Antibody swaps against a bacterial DUF3303 protein

The target is a bacterial DUF3303 domain-containing protein: MKYIVTYEIRSAGRDAAIARFKATGGPTPPGATLLGRWTRADFSGGYALVESDDVTAVLQFALSWNDLIEIGVEPVVEDAALAEVLGRMS

The starting antibody Fv, numbered sequentially along each chain, is: VH: EVQLQQSGAEIVRSGASVKLSCAASGFPVTSIAIHWVKQRPEQGLEWIGWIAAQTGLTAYAPKFQGKATMTADTSSNTAYLQLSRLTSEDTAVYFCNGITYGPNGDIITYWGQGTTLTVSS VL: DVLMTQTPLSLPVSLGDQASISCRSSQSLQLGEDVYDLEWYLQKPGQSPKLLIYKASTRYSGVPDRFSGSGSGTDFTLKISRVEAEDLGVYYCFQSFHLPLTFGGGTKLEIK

Folding the sequences together gives this model.
């Protein structure tokens, strides 16, 4: 399953978040695969596309960062799965 | 069992290159940052750099730019440190150190056993 | 580069003594309110370094509570309340806030 992870960088956590990224390059915990990461151009936050078959790995990913930044996690449905569900409706 | 297993001791001629390995077991190498640390005989620790294997992103200490090249192979679950144009100053033990973050930013870390490199004239 | 200066270079002790090791950085390591990106490592002879303290004062998993870290800004201290034989070795401070990441020069804890 895929998840959109949204993160928000507040002024109080900005320097710490930069430092952690500079120290590690931002690896992901086991059980979650990072498919892409984007930072908004104003550095207010960003997005990550994460794939996992275990939502607890996605939670662990959020917990590894949400001491410094605000993390939102949304499961998403891609077009192939959406088309399958919609096809059953007729 | 979680560990980082480093390649065996190397004796290499001055001017040559060497590639040291750090194999992860018990976890995917993509889940950690791999740091490389140099320790010359009877001396302190020097940070060489880190690699994030999932993206290939690296950071190097300026002293090691042009000297060291870090790579990772996700299919073999192994990180590598290549050292070029070897001199006697490169004679050292080289450690790999895996770092990841758990809940609340807690650190989880593993150290390899070190690889002794000796550069001969 | 952030210079990490440790004192003393050598610290002879008797078992059971308190030991205190200082680390000074050339730049602030402050991450946020009371949070500093400073680590302490112990390297025993013939072994890899082992993490003792991170964030200046947080003990790593499995580290005995006789180890404590403190400090702020640029001045940090590692204390060992009752030195045991297993504590002997070389202690390094390490900053992970500024690139390049840098170690202190080391402090050898040894029996007098």
């Amino acid at each position: 399953m895929k998840y959109i992870v949204t993160y928000e960088i507040r002024s109080a956590g900005r320097d710490a978040a930069i430092a952690r990224f500079k120290a590690t390059g931002g690896p992901t915990p086991p059980g979650a695969t990072l498919l892409g990461r984007w930072t908004r151009a104003d550095f207010s936050g960003g997005y990550a596309l994460v794939e996992s078959d275990d939502v607890t790995a996605v939670l662990q990913f959020a917990l590894s960062w949400n001491d410094l930044i605000e993390i939102g996690v949304e499961p998403v449905v891609e077009d192939a799965a959406l088309a399958e569900v919609l096809g059953r409706m007729s | 069992e979680v560990q980082l297993q480093q390649s065996g001791a190397e004796i290499v001629r001055s001017g040559a290159s060497v590639k040291l390995s750090c194999a992860a077991s018990g976890f995917p190498v993509t889940s950690i940052a791999i740091h490389w640390v140099k320790q010359r005989p009877e001396q302190g620790l020097e940070w060489i750099g880190w690699i994030a294997a999932q993206t290939g992103l690296t950071a190097y200490a300026p002293k090691f730019q042009g000297k060291a090249t870090m790579t990772a192979d996700t299919s073999s679950n192994t990180a590598y440190l290549q050292l070029s144009r070897l001199t006697s100053e490169d004679t050292a033990v080289y450690f790999c150190n895996g770092i990841t973050y758990g809940p609340n930013g807690d650190i989880i870390t593993y150290w390899g056993q070190g690889t002794t490199l000796t550069v001969s004239s | 580069d952030v210079l990490m200066t440790q004192t003393p270079l050598s610290l002879p002790v008797s078992l059971g003594d308190q030991a205190s090791i200082s680390c000074r950085s050339s730049q602030s390591l402050q991450l946020g309110e009371d949070v500093y990106d400073l680590e302490w490592y112990l390297q025993k002879p013939g072994q890899s370094p082992k993490l003792l303290i991170y964030k200046a004062s947080t003990r790593y998993s499995g580290v005995p509570d006789r180890f404590s870290g403190s400090g702020s800004g640029t001045d940090f201290t590692l204390k060992i309340s009752r030195v045991e034989a297993e504590d002997l070795g070389v202690y390094y401070c390490f900053q992970s806030f500024h690139l390049p990441l840098t170690f202190g020069g080391g402090t050898k804890l040894e029996i007098k």

Every structure here, and every gain, loss or tie in binding, is a computational estimate, not a measurement.

In the model, do heavy-chain Ser31→Gly and Leu57→Phe with light-chain Ser96→Asn tighten or loosen the complex? They loosen it, and the starting design remains the current lead. Ser31 rests against target Pro29 and Pro30, and Leu57 against target Phe21. Glycine gives up a side chain and phenylalanine needs more room, but the variant cannot be placed reliably, so the cause is uncertain.

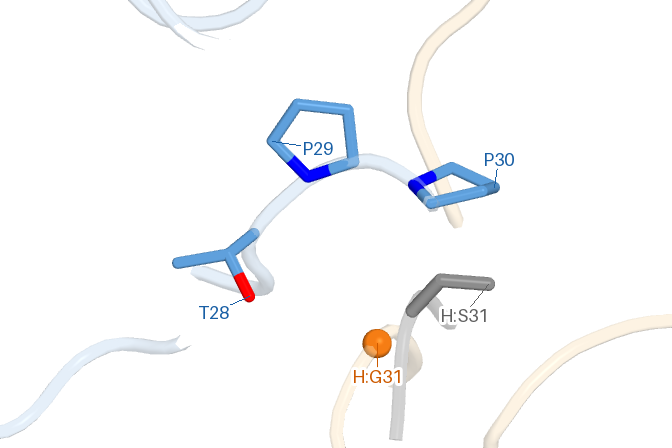
Heavy-chain Ser31→Gly by target Thr28, Pro29 and Pro30, with the old side chain gray, the new one orange and target residues blue. Each close-up shows one of several predicted models, with close polar atoms joined by dashes; the description keeps to bonds found in a majority of the models.

Is predicted binding worse or better with heavy-chain Asn104→Val and light-chain Leu31→Ile and Asp37→Glu? Neither; it is about the same, and the swaps are dropped. Ile31 extends leucine's contact with target Ala16 to Asp15 and Ala19 and adds a backbone hydrogen bond, while the longer Glu37 settles against target Ala19. Heavy-chain Trp50 loses target Ala23, however, and the added contacts bring no net gain.

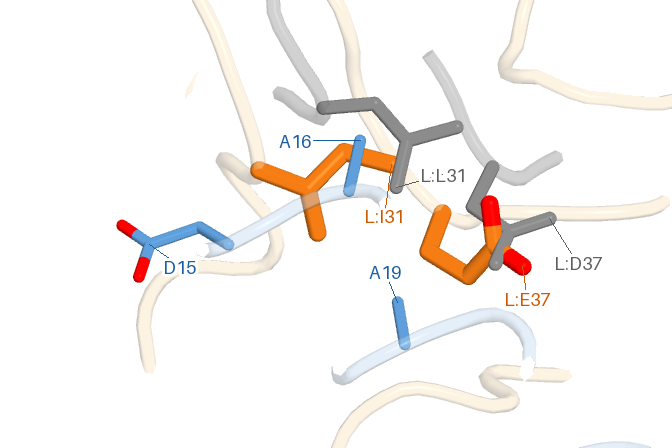
Light-chain Leu31→Ile and Asp37→Glu by target Asp15, Ala16 and Ala19.

Which way does computed affinity move with heavy-chain Gln54→Tyr and Gly105→Tyr and light-chain Phe97→Trp? Downward. In the current lead, Gln54 hydrogen-bonds to target Thr28, Gly105 skims target Arg20 and Asp67, and Phe97 lies against target Ala19. Three larger side chains may crowd the interface, though there is no dependable structure to confirm it.

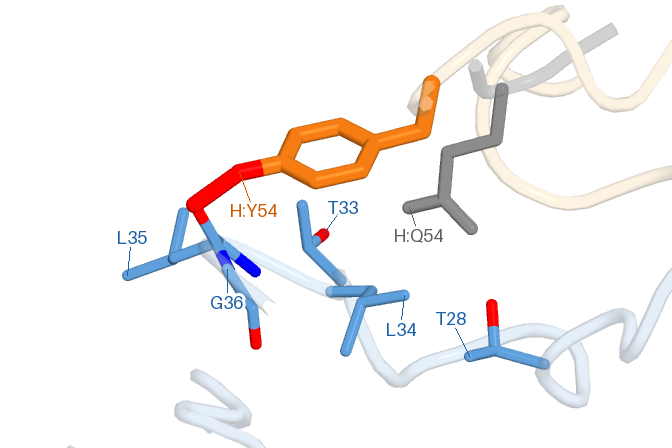
Heavy-chain Gln54→Tyr by target Thr28, Thr33 and Leu34.

Are heavy-chain Asn104→Gly and light-chain Leu99→Asp a predicted upgrade over the current lead? Yes, a large one, and both are carried forward. Leu99, in the third light-chain loop, merely leans on target Lys22, whereas aspartate answers its positive charge with a salt bridge. In the third heavy-chain loop, Asn104 only brushes target Leu63, whereas Gly104 forms a backbone hydrogen bond with it. These bonds plausibly outweigh a few lost contacts nearby, but the credit cannot be divided.

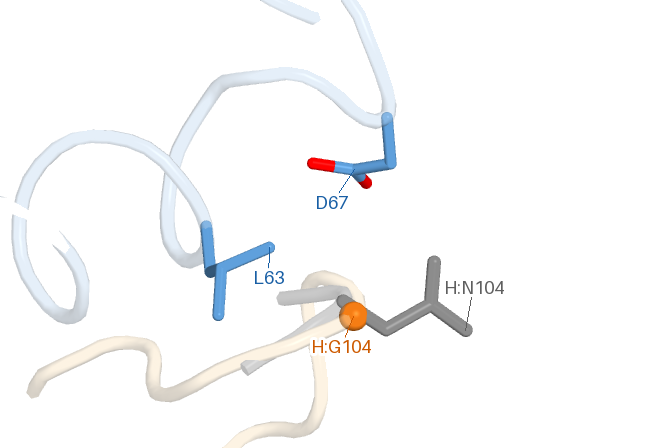
Heavy-chain Asn104→Gly by target Leu63 and Asp67.

Are heavy-chain Ile32→Val and Thr109→Asp with light-chain Gly32→Glu an upgrade in the model? No, a steep downgrade. Val32 stays at the fringe near target Pro27, Glu32 just reaches target Ala12, Ala16 and Leu68, and position 109 has no lasting contact either way. Heavy-chain Pro103 loses its hold on target Leu63, which hints at a disturbed loop.

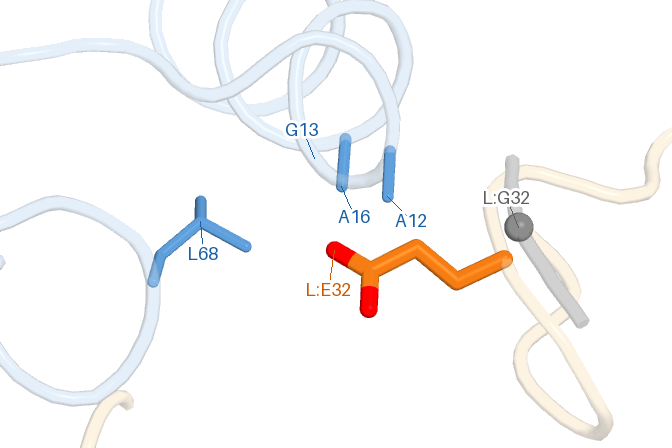
Light-chain Gly32→Glu by target Ala12, Gly13, Ala16 and Leu68.

What is the predicted outcome of heavy-chain Asp106→Ser and Ile107→Lys with light-chain Gly32→Glu? Improved binding, and all three join the current lead. Where glycine made no lasting contact, Glu32 now hydrogen-bonds to the backbone of target Gly13 and lies against Ala16. Positions 106 and 107 stay clear of the target, so any effect of theirs is probably indirect. Glu32 was also in the previous variant, so its company evidently matters.

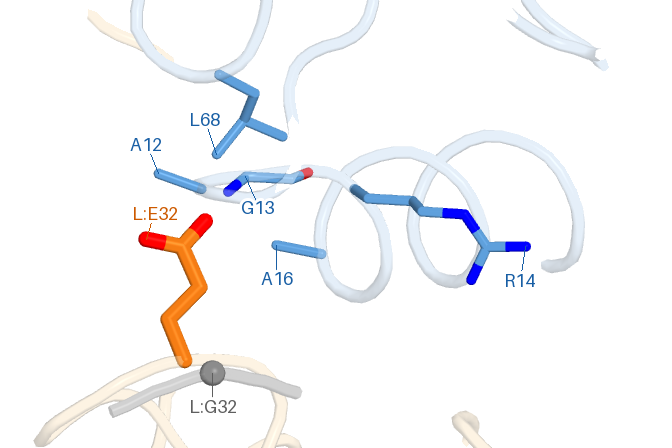
Light-chain Gly32→Glu by target Gly13, Arg14 and Ala16.

Do heavy-chain Pro28→Arg, Tyr101→Asn and Gly105→Pro tighten or loosen the modelled complex? They loosen it greatly. Pro28 sits against target Pro30, and the Tyr101 ring spans target Arg20 and Thr24. Asparagine offers much less surface, and proline may constrain a loop that glycine leaves flexible. The variant's position is too uncertain to check either idea.

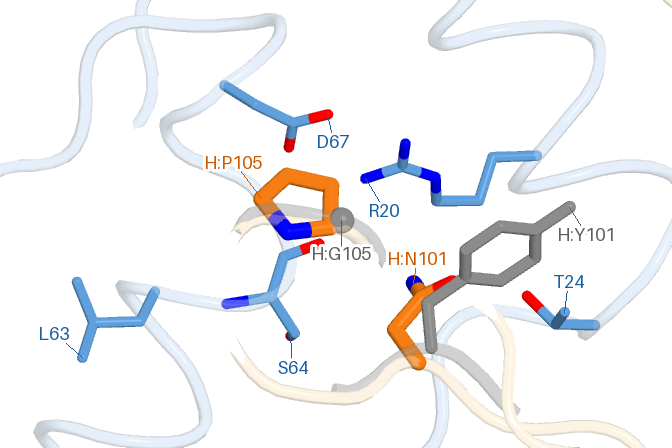
Heavy-chain Tyr101→Asn and Gly105→Pro, laid onto the earlier design's pose, by target Arg20, Thr24 and Asp67.

Is binding expected to be worse or better with heavy-chain Tyr101→Val and Gly104→Arg and light-chain Phe97→Leu? Much worse. Val101 keeps target Arg20 and picks up Ser64 but loses Thr24. Leu97 loses phenylalanine's contact with target Asp15 and its backbone hydrogen bond to Lys22. Arg104 retains the bond to target Leu63, so the two missing aromatic rings are the likelier cause.

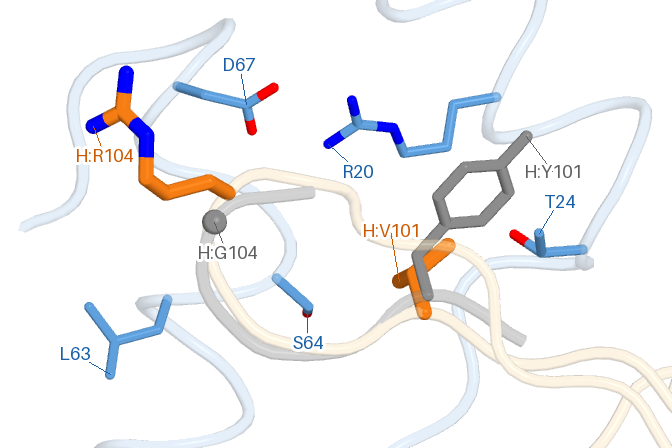
Heavy-chain Tyr101→Val and Gly104→Arg by target Arg20, Thr24 and Leu63.

Where does predicted affinity go with heavy-chain Trp50→Ile and Tyr101→Arg and light-chain Ser96→Asp? Sharply downward. Trp50 covers target Lys22, Thr24 and Gly25 and hydrogen-bonds to the Lys22 backbone; isoleucine has neither the broad ring nor its hydrogen-bond donor. Arg101 would also put a positive charge near target Arg20. Both are inferences, since no trustworthy arrangement emerges.

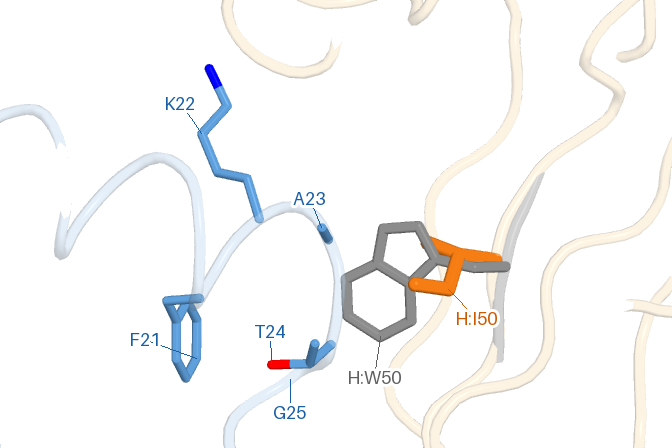
Heavy-chain Trp50→Ile, laid onto the earlier design's pose, by target Lys22, Thr24 and Gly25.

Do heavy-chain Ile32→Val and Ala53→Pro with light-chain Leu101→Pro upgrade the current lead's computed binding? Yes, and all three are kept. The contacts do not explain it: Val32 grazes target Pro27 as isoleucine did, and neither proline engages the target. The prolines may stiffen their loops in a useful shape. With valine and glutamate both now accepted, heavy-chain Thr109→Asp becomes the main suspect in the earlier variant containing them.

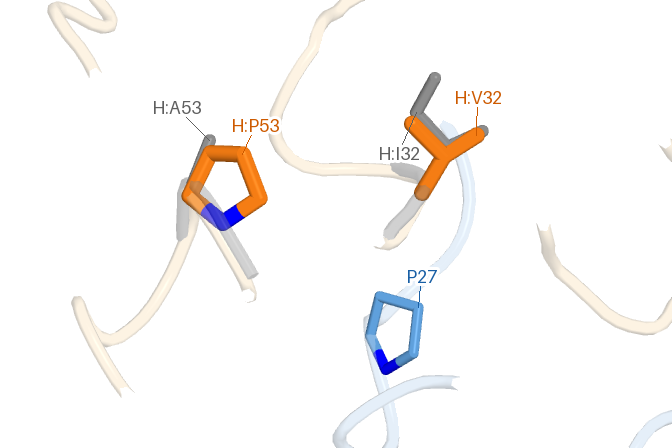
Heavy-chain Ile32→Val and Ala53→Pro, with target Pro27.

Are heavy-chain Thr100→Trp and Gly102→Tyr a predicted upgrade? No, a large downgrade. Trp100 loses threonine's light contact with target Thr24 and Pro27, and Tyr102 only brushes target Ser64. Heavy-chain Trp50 also parts from target Thr24. The added bulk seems to unsettle the fit without finding new surface.

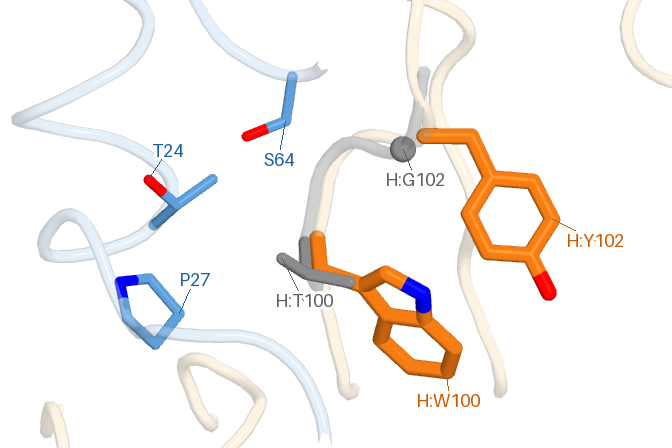
Heavy-chain Thr100→Trp and Gly102→Tyr by target Thr24, Pro27 and Ser64.

How does modelled binding fare with light-chain Glu32→Leu, Phe97→Leu and Asp99→Leu? It is impaired. Leu32 still meets target Ala16 but loses the hydrogen bond to Gly13. Leu97 no longer reaches target Ala19, and Leu99 gives up the salt bridge to target Lys22. Hydrophobic side chains appear to be poor substitutes for these polar bonds.

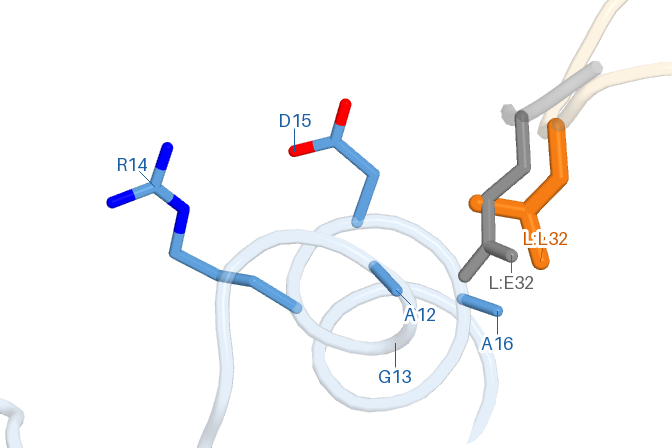
Light-chain Glu32→Leu by target Gly13 and Ala16.

In the model, do heavy-chain Ala33→Thr and Gly102→Thr tighten or loosen the complex? They loosen it severely, leaving no reliable placement. In the current lead, Ala33 fits against target Thr24, and Gly102 passes close to target Leu63 and Ser64. Either spot may lack room for a branched side chain.

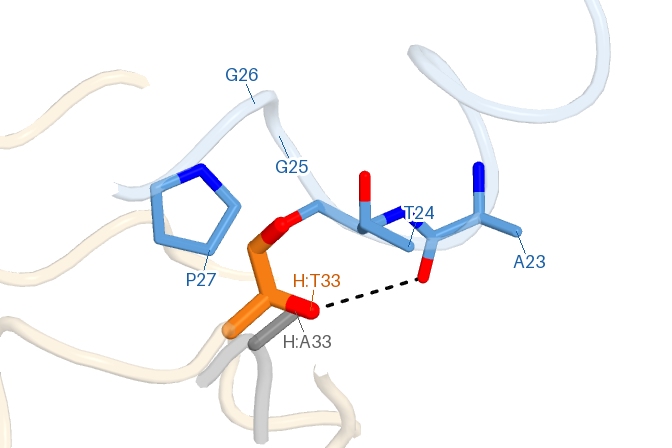
Heavy-chain Ala33→Thr by target Ala23, Thr24 and Gly25.

Is predicted binding worse or better with heavy-chain Ala33→Ile, Thr100→Ser and Tyr101→Lys? Far worse. All three original residues border target Thr24. Isoleucine adds bulk there, while lysine replaces a ring with a positive charge near target Arg20. The model cannot settle on a complex, so no single swap can be blamed.

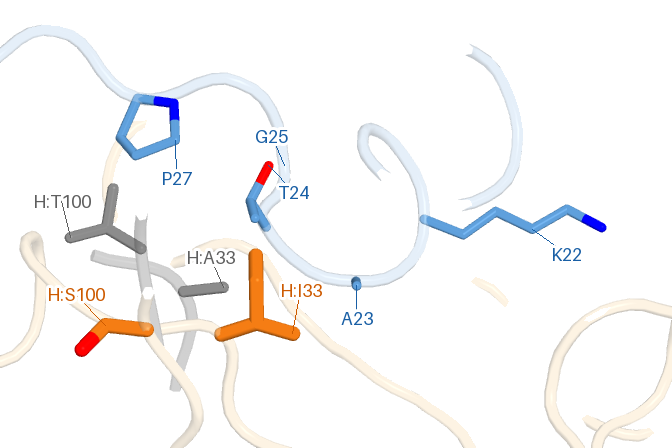
Heavy-chain Ala33→Ile and Thr100→Ser by target Thr24 and Pro27.

Which way do heavy-chain Gly105→Glu and light-chain Asp99→Tyr move computed affinity? A long way down. Where glycine only skimmed the surface, Glu105 presses a negative charge against target Asp67. Tyr99 loses the salt bridge to target Lys22, and light-chain Glu32 loses its hydrogen bond. Repulsion and lost attraction probably add up.

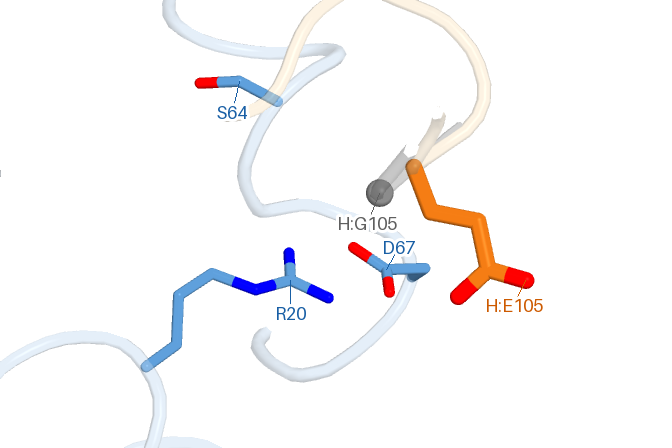
Heavy-chain Gly105→Glu by target Arg20, Ser64 and Asp67.

Are heavy-chain Gly102→Asn and Gly105→Arg with light-chain Leu31→Val expected to upgrade the current lead? No, they are a major downgrade. Arg105 forms a salt bridge with target Asp67, and Val31 trades target Ala19 for Asp15. But Asn102 only grazes target Ser64, heavy-chain Gly104 loses its bond to target Leu63, and heavy-chain Trp50 slips off target Thr24. Variants with either charge at 105 fare badly, suggesting that space or backbone shape matters more here.

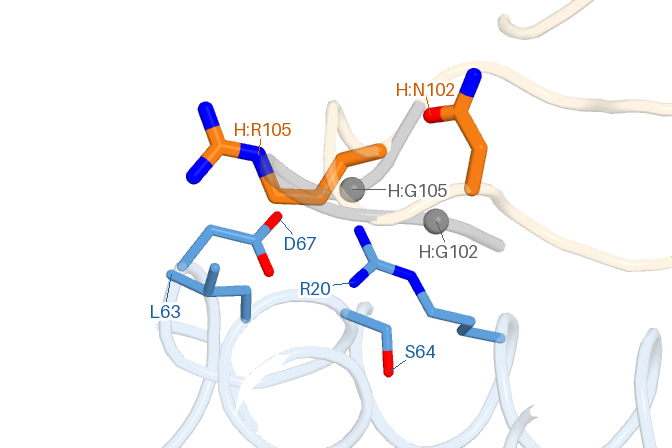
Heavy-chain Gly105→Arg and Gly102→Asn by target Leu63, Ser64 and Asp67.

Are heavy-chain Thr30→Leu, Leu57→Tyr and Pro103→Gly a modelled upgrade? No, a heavy downgrade. Leu30 stays as marginal as threonine, but Tyr57 loses target Phe21 and Gly103 hardly reaches target Leu63. Giving up two hydrophobic contacts probably explains the fall.

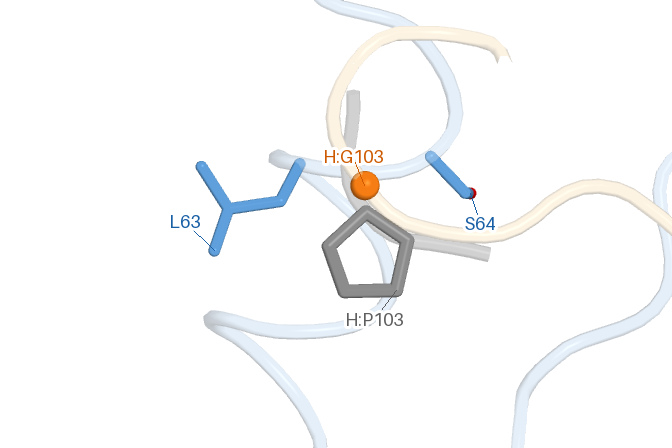
Heavy-chain Pro103→Gly by target Leu63 and Ser64.

What is the predicted outcome of heavy-chain Pro103→Met and Gly104→His with light-chain Glu32→Thr? Essentially unchanged binding, so the current lead stays. Methionine takes over proline's hydrophobic contact with target Leu63, and His104 keeps the backbone bond. Thr32 loses the hydrogen bond to target Gly13, which suggests that bond is dispensable or offset by the other swaps.

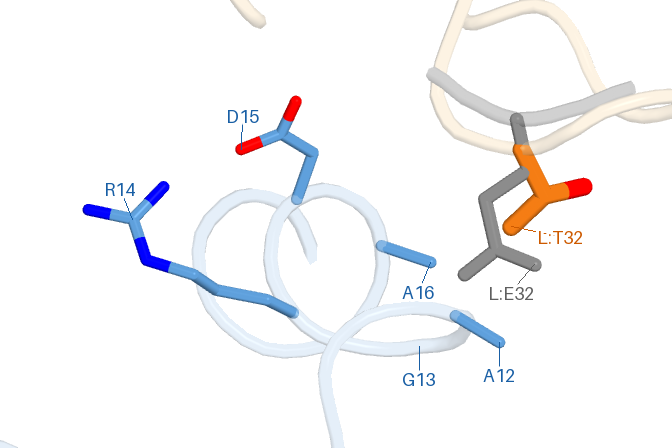
Light-chain Glu32→Thr by target Ala12, Gly13 and Ala16.

The best design carries heavy-chain Ile32→Val, Ala53→Pro, Asn104→Gly, Asp106→Ser and Ile107→Lys, with light-chain Gly32→Glu, Leu99→Asp and Leu101→Pro. It has a confidently modelled interface and is predicted to bind far better than the start: VH: EVQLQQSGAEIVRSGASVKLSCAASGFPVTSVAIHWVKQRPEQGLEWIGWIAPQTGLTAYAPKFQGKATMTADTSSNTAYLQLSRLTSEDTAVYFCNGITYGPGGSKITYWGQGTTLTVSS VL: DVLMTQTPLSLPVSLGDQASISCRSSQSLQLEEDVYDLEWYLQKPGQSPKLLIYKASTRYSGVPDRFSGSGSGTDFTLKISRVEAEDLGVYYCFQSFHDPPTFGGGTKLEIK

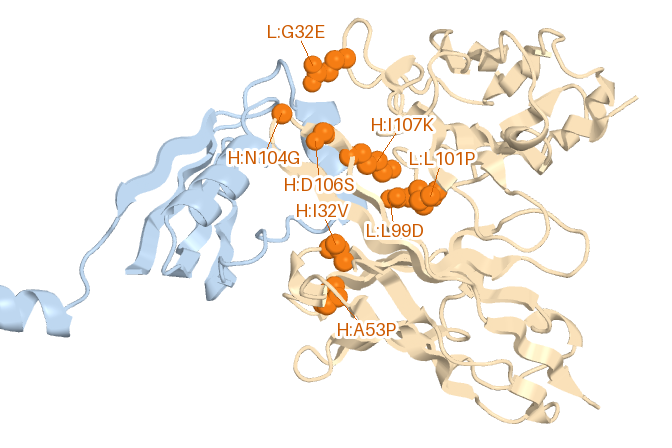
The final complex, with the target pale blue, the binder pale orange and side chains that differ from the start as orange spheres.

What does this target want from a binder? Allowing that the swaps came in groups, the predictions favor aromatic heavy-chain Trp50 and Tyr101 around target Arg20 to Gly25, a small heavy-chain Ala33 against target Thr24, and an acidic light-chain 99 facing target Lys22. Heavy-chain His35 and Gln54, neither improved upon, hydrogen-bond to target Ala23 and Thr28. Light-chain Phe97 suits target Ala19, and heavy-chain Leu57 suits target Phe21.

At target Leu63, they favor a hydrophobic heavy-chain 103, proline or methionine, and a backbone hydrogen bond from heavy-chain 104, which several residues can supply. Light-chain Glu32 reaches target Gly13 but seems replaceable. They disfavor replacing heavy-chain Gly102 or Gly105, enlarging heavy-chain Ala33, removing the aromatic rings, or giving up the salt bridge to target Lys22.